Nanobody variants against the antitoxin HigA-1

The starting design is a nanobody that sits against helices and neighbouring loops of the bacterial antitoxin HigA-1. All structures and binding outcomes here are computed predictions, with nothing measured in the laboratory.

Target: MRKTKRRPVSVGEMLKVEFLEPMGITSKALAEAMGVHRNTVSNLINGGVLTAPVAIKLAAALGNTPEFWLNIQHAVDLWDTRNRYQEEAKFVKPLFVSLEQSART

Starting binder: EVQLLESGGGEVQPGGSLRLSCAASGFTLSNYLMSWYRQAPGKQREWVSHIFPDGSTIYAESVKGRFTISRDNAKNTLYLQMSSLRAEDTAVYYCARSGDDSGEYELVWGQGTLVTVKP

Here is the predicted structure of the unmutated complex.
């Protein structure tokens, strides 16, 4: 997974811009196809967190894989966590110099 | 520099076939959601197909069973195989790169290639 220079787009933004708008599909129609409450889709579009059960239904409705959607959500989660961790991590004591750097030698 | 160059358009008889190509440069095509769109004269741009980084594909209902999106990762090239062409398929066809599975998003369009299906 590549590191980005800015916060990755949310699942909801990807869904809106690349699927709903170009396909002419309403949030209501997608929720009906997924078998979920309309709020589930609207919450995603508004930046809500994608869960694995919802990702399975989303992928089934759209004809792709849950991994596509979950990878996007994972990237957002990592980006947000790394920013918070860098400010809070001063109290964490490393066990080794760097496990990632050691693996590259 | 990110660039997309479409080719392969032309005139064809109804029921005929064409293969469109989209050569990508400046990025690795297989890392991105790649798409074909089309725009008929006087109409809004219409989605045709997506191919995902994992290789799965989806199609607009109007082309399902007649068009096949594919890619050659070694050539960094996207394809659209069109068959059973109809007059309503006449349009300028555009290749597009969207976001990748890391959530980076920048929409890039090619300049398009014209497909004309004779009446």
């Amino acid at each position: 997974m590549r590191k980005t220079k800015r916060r990755p787009v949310s699942v909801g933004e990807m869904l809106k811009v690349e699927f709903l708008e170009p396909m002419g599909i309403t949030s209501k129609a997608l929720a009906e196809a997924m078998g979920v409450h309309r709020n589930t889709v609207s919450n995603l579009i508004n930046g809500g967190v994608l869960t694995a059960p919802v990702a399975i239904k989303l992928a089934a409705a759209l004809g792709n894989t849950p991994e596509f959607w979950l990878n996007i959500q994972h990237a957002v989660d990592l980006w947000d966590t790394r920013n918070r961790y860098q400010e809070e991590a001063k109290f964490v004591k490393p066990l080794f110099v760097s496990l990632e750097q050691s693996a590259r030698t | 520099e990110v660039q997309l160059l479409e080719s392969g358009g032309g005139e064809v008889q109804p029921g005929g076939s064409l293969r469109l190509s989209c050569a990508a440069s400046g990025f690795t095509l297989s890392n991105y959601l790649m798409s074909w769109y089309r725009q008929a004269p006087g109409k809004q741009r219409e989605w045709v197909s997506h191919i995902f980084p994992d290789g799965s594909t989806i199609y607009a209902e109007s082309v399902k069973g007649r068009f096949t999106i594919s890619r050659d990762n070694a050539k960094n090239t996207l394809y659209l195989q069109m068959s059973s062409l109809r007059a309503e398929d006449t349009a300028v066809y555009y290749c597009a790169r969207s976001g990748d599975d890391s959530g980076e998003y920048e929409l890039v369009w090619g300049q398009g290639t014209l497909v004309t299906v004779k009446p």

Numbering runs sequentially along each chain and follows no antibody scheme. The binder's Leu33 in CDR1, with His50, Phe52, Pro53 and Ile58 in CDR2, covers a largely hydrophobic patch around the target's Phe19 and Phe68. Framework residues Tyr37 and Trp47 meet target Pro22, and binder Asp54 hydrogen-bonds to target Thr65. In CDR3, Ser98 and Tyr105 hydrogen-bond to target Glu18, while the loop between them lies along the target's N-terminal segment. Each round makes replacements in the running best, initially this design.

1. How do Asp100 to Val and Ser102 to Gly rate as a change to binding? In CDR3, Asp100 forms a salt bridge with target Arg2, and Ser102 grazes the target's N-terminal segment and Ala75. Very harmful, the prediction says, and both are dropped. The variant has no reliable placement on the target. Glycine may loosen the loop as its charge pairing disappears, but the two effects cannot be separated.

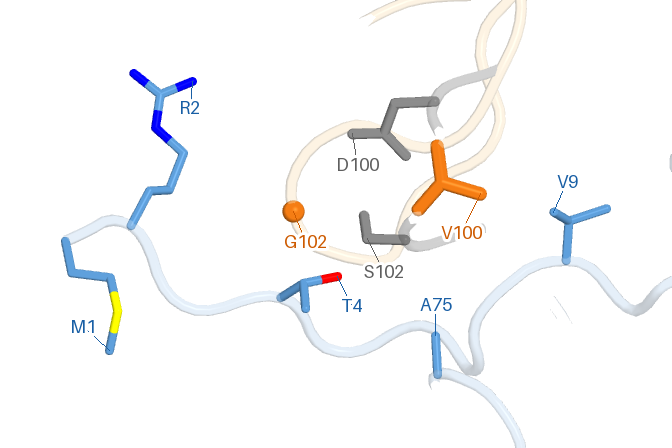
Asp100 to Val and Ser102 to Gly, with old side chains gray, new ones orange, and target Met1, Arg2, Thr4, Val9 and Ala75 blue. Throughout, dashed lines are the polar contacts of just the one model drawn; the description keeps to bonds found in a majority of the models.

2. Following Tyr32 to Asn, at a CDR1 position that only brushes target Arg2, how does the binder compare with the running best? It is predicted to bind worse, so Tyr32 stays. The bound arrangement becomes uncertain. So faint a contact hardly explains the loss, and the ring may instead support the binder's own loops.

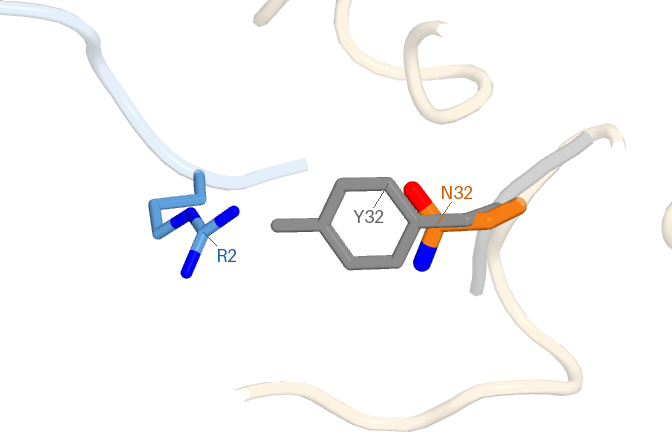
Tyr32 to Asn, with target Arg2.

3. Do Ser102 to Thr and Glu104 to Met leave the target more firmly bound? Ser102 skims the target's N-terminal segment, and Glu104 rests against target Thr4. No, about as firmly in the prediction, and neither is kept. Thr102 leans on target Arg2, Met104 still meets target Thr4, and binder Tyr105 reaches target Met14. These added contacts apparently count for little.

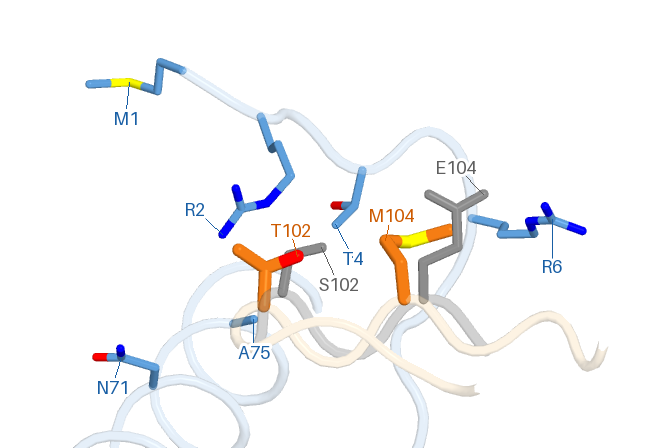
Ser102 to Thr and Glu104 to Met, with target Met1, Arg2, Thr4, Arg6, Asn71 and Ala75.

4. Does Ser102 to Arg, replacing the same lightly engaged serine, sacrifice binding strength? No, predicted strength is preserved, though the running best stays as it is. Arg102 makes only glancing contact with target Pro8 and Ala75, which suggests room for a long side chain but little for it to grip.

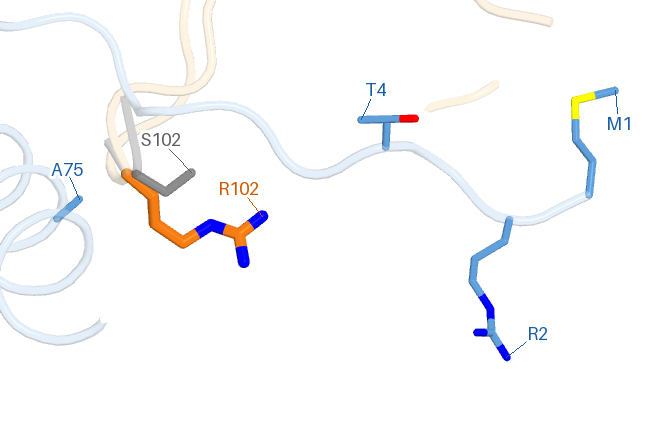
Ser102 to Arg, with target Met1, Arg2, Thr4 and Ala75.

5. Are Ile58 to Thr and Asp101 to Gly bad news for binding? Ile58 lies against target Phe19, Met23 and Gly63, while Asp101 in CDR3 grazes target Asn71 and Ile72. Yes, predicted binding suffers badly, and the pair is discarded. No dependable pose emerges. Threonine may cover the hydrophobic patch less well, and glycine may slacken CDR3, so either could be responsible.

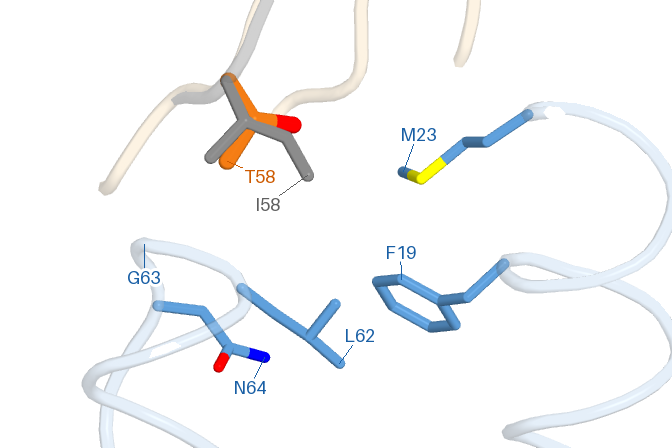
Ile58 to Thr, with the variant laid onto the earlier pose beside target Phe19, Met23, Leu62, Gly63 and Asn64.

6. How do Leu33 to Ile and Leu107 to Trp rate? Leu33 presses against target Glu18 and Phe19, and Leu107 in CDR3 just reaches that same glutamate. Harmful, by prediction, so both leucines remain. The binder's position is unresolved. Branching nearer the backbone could spoil the fit at position 33, or the bulky tryptophan could crowd its surroundings.

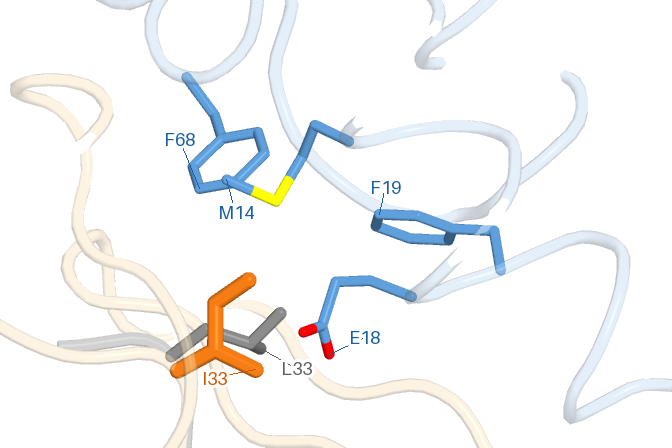
Leu33 to Ile, with target Met14, Glu18, Phe19 and Phe68.

7. Following Asp100 to Ser, which replaces the salt-bridge partner of target Arg2, how does the binder compare? It is predicted to bind better and becomes the running best. Ser100 only brushes target Ile72, so new contacts do not explain the gain. The salt bridge is evidently dispensable, and the loop may settle more easily without a charge here.

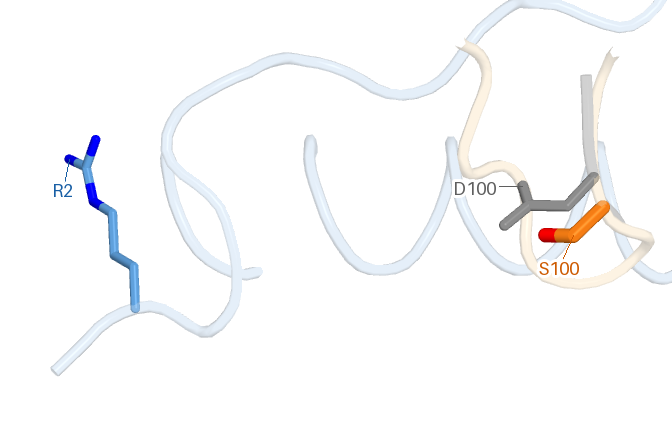
Asp100 to Ser, with target Arg2.

8. Is the target held more firmly after Leu33 to Lys and Asp101 to Gln? Leu33 now nestles against target Glu18, Phe19 and Phe68, while Asp101 skims target Phe68, Asn71 and Ile72. No, far less firmly in the prediction, and neither is kept. There is no trustworthy pose to inspect. Burying a charge against aromatic rings is a plausible cause, although the glutamine may contribute.

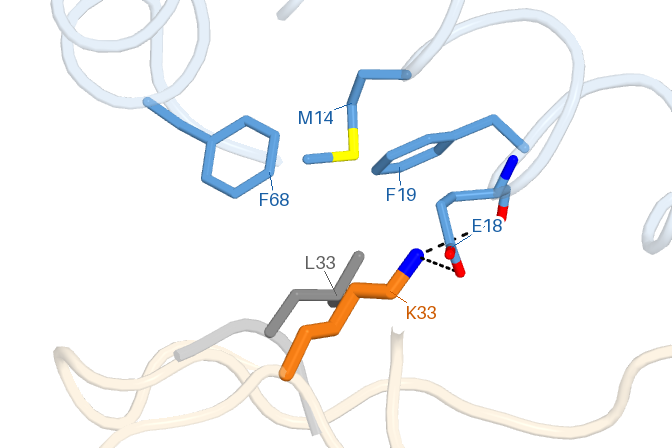
Leu33 to Lys, with target Met14, Glu18, Phe19 and Phe68.

9. Do Ser98 to Thr and Asp101 to Leu sacrifice binding strength? Ser98 touches and hydrogen-bonds to target Glu18, and Asp101 sits at the edge of target Phe68, Asn71 and Ile72. Yes, a great deal of predicted strength is lost, and the pair is dropped. The complex cannot be modelled with confidence. Threonine's extra methyl group might crowd a tight spot, but this round alone cannot assign blame.

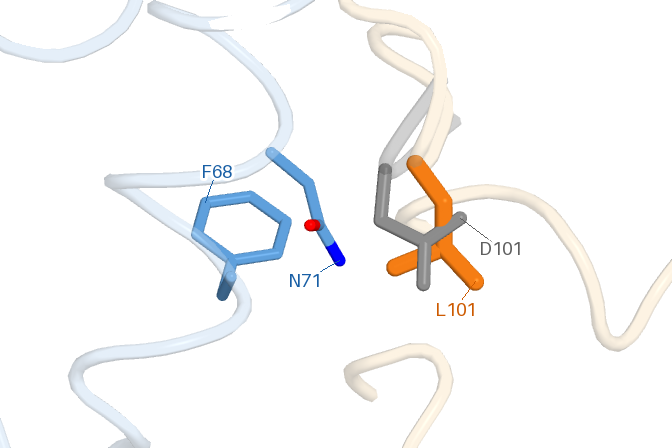
Asp101 to Leu, with target Phe68 and Asn71.

10. Is Asp101 to Arg on its own bad news, given the aspartate's faint contact with target Phe68, Asn71 and Ile72? Yes, computed binding suffers severely, and the running best stands. With no reliable pose, the reason is a guess: a long, positively charged side chain may suit this partly hydrophobic surface poorly.

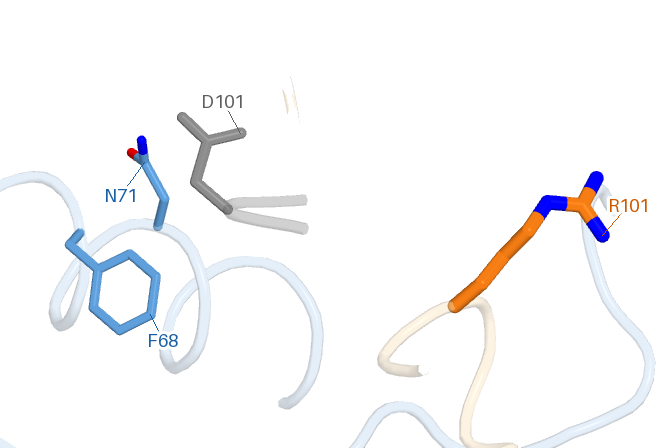
Asp101 to Arg, with the variant laid onto the earlier pose beside target Phe68 and Asn71.

11. How do Asp101 to Leu and Leu107 to Lys rate? Asp101 lightly meets target Phe68, Asn71 and Ile72, as Leu107 does target Glu18. Highly beneficial, the prediction says, and both enter the running best. Leu101 settles against target Phe68 and Asn71, while Lys107 lies along target Glu18 and forms a salt bridge with it. Hydrophobic cover and charge pairing could both help. Since Leu101 also appears in round 9, its partner replacement clearly matters, but Thr98's harm cannot be separated from Lys107's benefit.

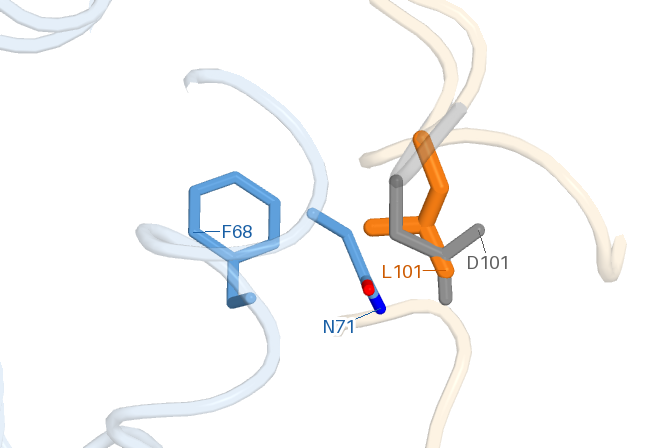
Asp101 to Leu, with target Phe68 and Asn71.

12. Following Ser56 to Gly and Ser102 to Tyr, how does the binder compare? Ser56 in CDR2 grazes target Asn64, and Ser102 grazes target Pro8 and Ala75. It is predicted to bind comparably, and neither is adopted. Gly56 has no lasting target contact, Tyr102 only brushes target Ala75, and binder Lys107 loses its close packing with target Glu18. Both replaced positions seem peripheral in this pose.

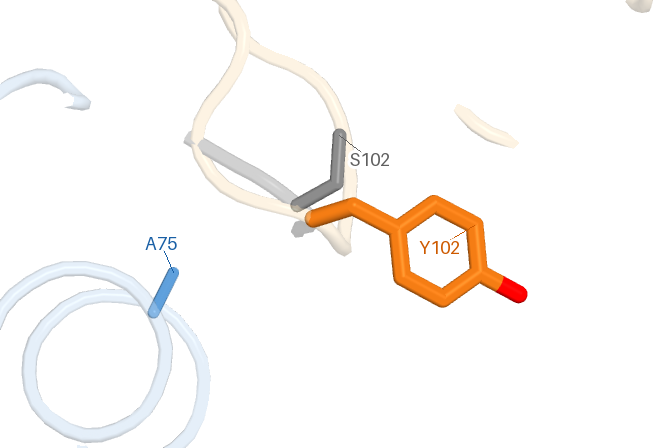
Ser102 to Tyr, with target Ala75.

13. Do Phe52 to Met and Ser100 to Ile leave the target more firmly bound? Phe52 rests on target Phe19, Asn64 and Phe68, while Ser100 just reaches target Ile72. Yes, more firmly in the prediction, making this the running best. Met52 retains the contacts with target Asn64 and Phe68, and the pose shifts. Ile100 and Ser102 form backbone-to-backbone hydrogen bonds with target Val9 and Arg7, respectively. Binder Leu101 leaves target Phe68 and Asn71 for Arg6, and binder Ser98 loses its hydrogen bond to target Glu18. Strand-like pairing along CDR3 may outweigh those losses, though neither replacement can be credited alone.

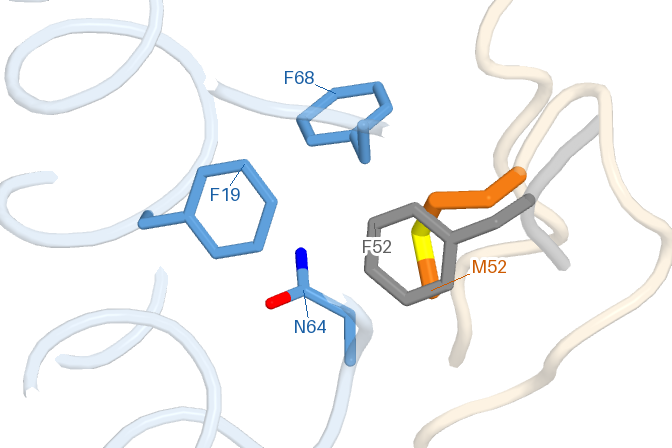
Phe52 to Met, with target Phe19, Asn64 and Phe68.

14. Do Ile58 to Gln and Tyr105 to Trp sacrifice binding strength? Ile58 contacts target Phe19 and Gly63, and Tyr105 lies across target Val9, Val17 and Glu18, hydrogen-bonding to the glutamate. Yes, predicted strength falls, and both are rejected. Gln58 meets target Phe19 and Met23 and bonds to the backbone of target Leu62, but Trp105 finds no stable contact. The binder's Met52 and Asp54 gain contacts, while its Leu33, Tyr37 and Lys107 lose some. Losing tyrosine's fit and hydroxyl group is a likely cause, though it is not tested separately.

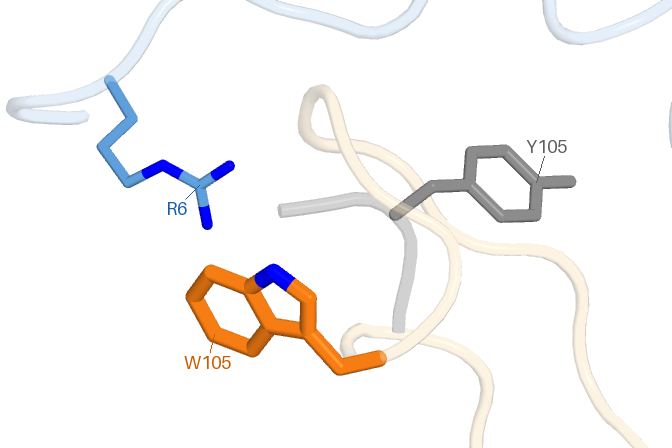
Tyr105 to Trp, with the old binder laid onto the new pose and target Arg6 drawn.

15. Are Leu33 to Lys and Leu101 to Met bad news? Leu33 sits against target Glu18, Phe19 and Phe68, and Leu101 against target Arg6. Yes, predicted binding drops sharply, so both leucines stay. No credible placement is found. The echo of round 8 points toward lysine being unwelcome on the aromatic patch, although both rounds include a second replacement.

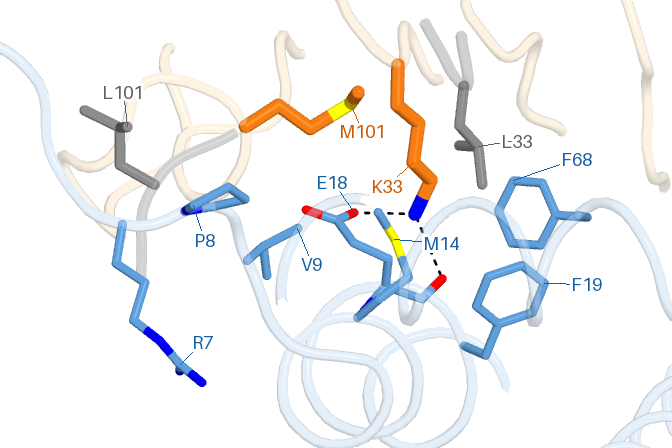
Leu33 to Lys and Leu101 to Met, with target Arg7, Pro8, Val9, Met14, Glu18, Phe19 and Phe68.

16. How does Gly103 to Gln rate, where the glycine's backbone hydrogen-bonds to target Glu13? Neutral, by prediction, and it is not carried forward. Gln103 makes the same bond, probably because a backbone interaction here asks little of the side chain.

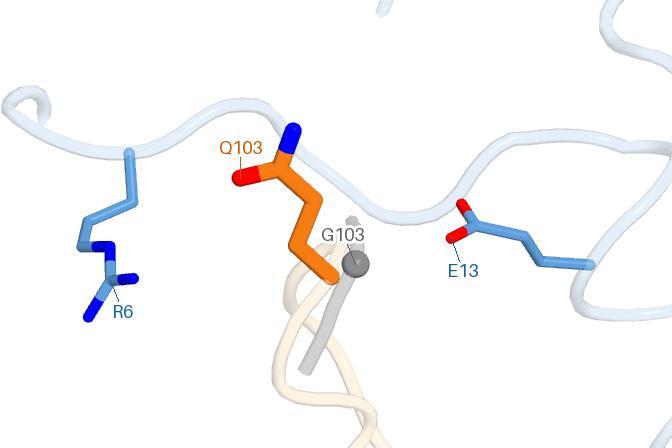
Gly103 to Gln, with target Arg6 and Glu13.

17. Following Gly103 to Ser and Glu104 to Ser, how does the binder compare? Gly103 bonds to target Glu13, and Glu104 forms a salt bridge with target Arg6. It is expected to bind about as well, and the running best is unchanged. Both interactions disappear, leaving the serines just within reach of target Arg6. These polar links may be exposed enough for water to replace them cheaply.

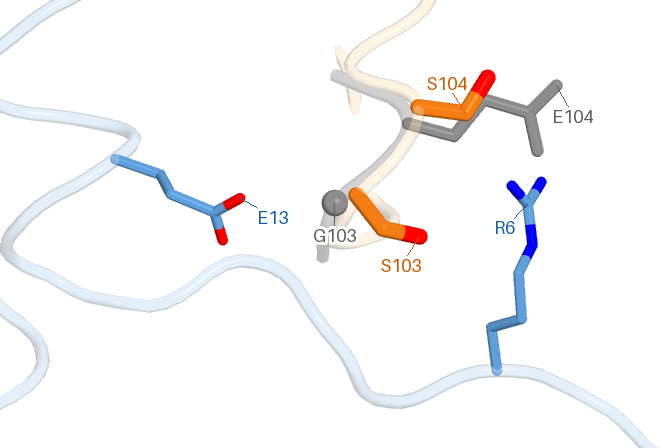
Gly103 to Ser and Glu104 to Ser, with target Arg6 and Glu13.

18. Is the target held more firmly after Ser56 to Leu and Ser102 to Lys? Ser56 skims target Asn64 and Thr65, while Ser102 lies against target Arg7, pairs with its backbone and hydrogen-bonds to target Glu13. No, less firmly in the prediction, and neither is kept. Leu56 rests on target Asn64, and binder Met52 reaches target Phe19. Lys102 still touches target Arg7 and Glu13, but loses the hydrogen bonds and brings its positive charge near the arginine's, which probably explains the decline. Arginine is tolerated here in round 4, but that is before the pose shifts.

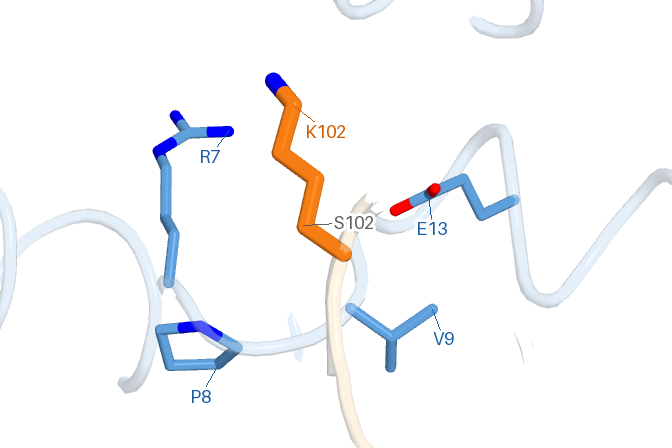
Ser102 to Lys, with target Arg7, Pro8, Val9 and Glu13.

The best design overall comes from round 13 and is predicted to bind far better than the start. Relative to the start, it carries Phe52 to Met, Asp100 to Ile, Asp101 to Leu and Leu107 to Lys.

Final binder: EVQLLESGGGEVQPGGSLRLSCAASGFTLSNYLMSWYRQAPGKQREWVSHIMPDGSTIYAESVKGRFTISRDNAKNTLYLQMSSLRAEDTAVYYCARSGILSGEYEKVWGQGTLVTVKP

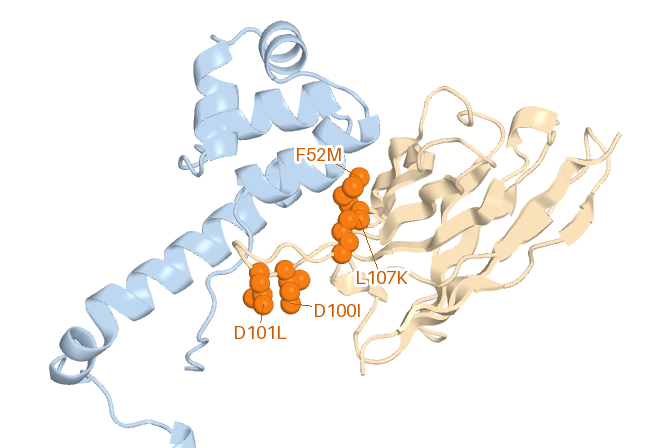
The whole final complex, with the target pale blue, the binder pale orange and the side chains that differ from the start as orange spheres.

What does this target want from a binder? The predictions favor hydrophobic cover over its Phe19, Pro22, Met23 and Phe68, supplied by the binder's Leu33, Tyr37, Trp47, Met52, Pro53 and Ile58. They also favor polar partners around target Glu18: binder His50 bonds to its backbone, Tyr105 offers a ring and a hydrogen bond, and Lys107 supplies the opposite charge. Binder Asp54 adds a hydrogen bond to target Thr65. Binder positions 37, 47, 50, 53 and 54 are never varied, so their roles rest on modelled contacts alone.

In CDR3, the predictions favor an uncharged residue at 100, leucine at 101 in company with Lys107, and a small polar serine at 102, with the loop's backbone paired to target Arg7 and Val9. Binder positions 103 and 104 are more forgiving, and the salt bridges to target Arg2 and Arg6 appear dispensable.

The clearest things to avoid in the binder are asparagine at 32 and arginine at 101, each of which lowers predicted binding alone. Paired replacements also argue, less decisively, against lysine at 33, polar residues at 58, threonine at 98, tryptophan at 105, and a positive charge at 102 once it lies beside the target's Arg7.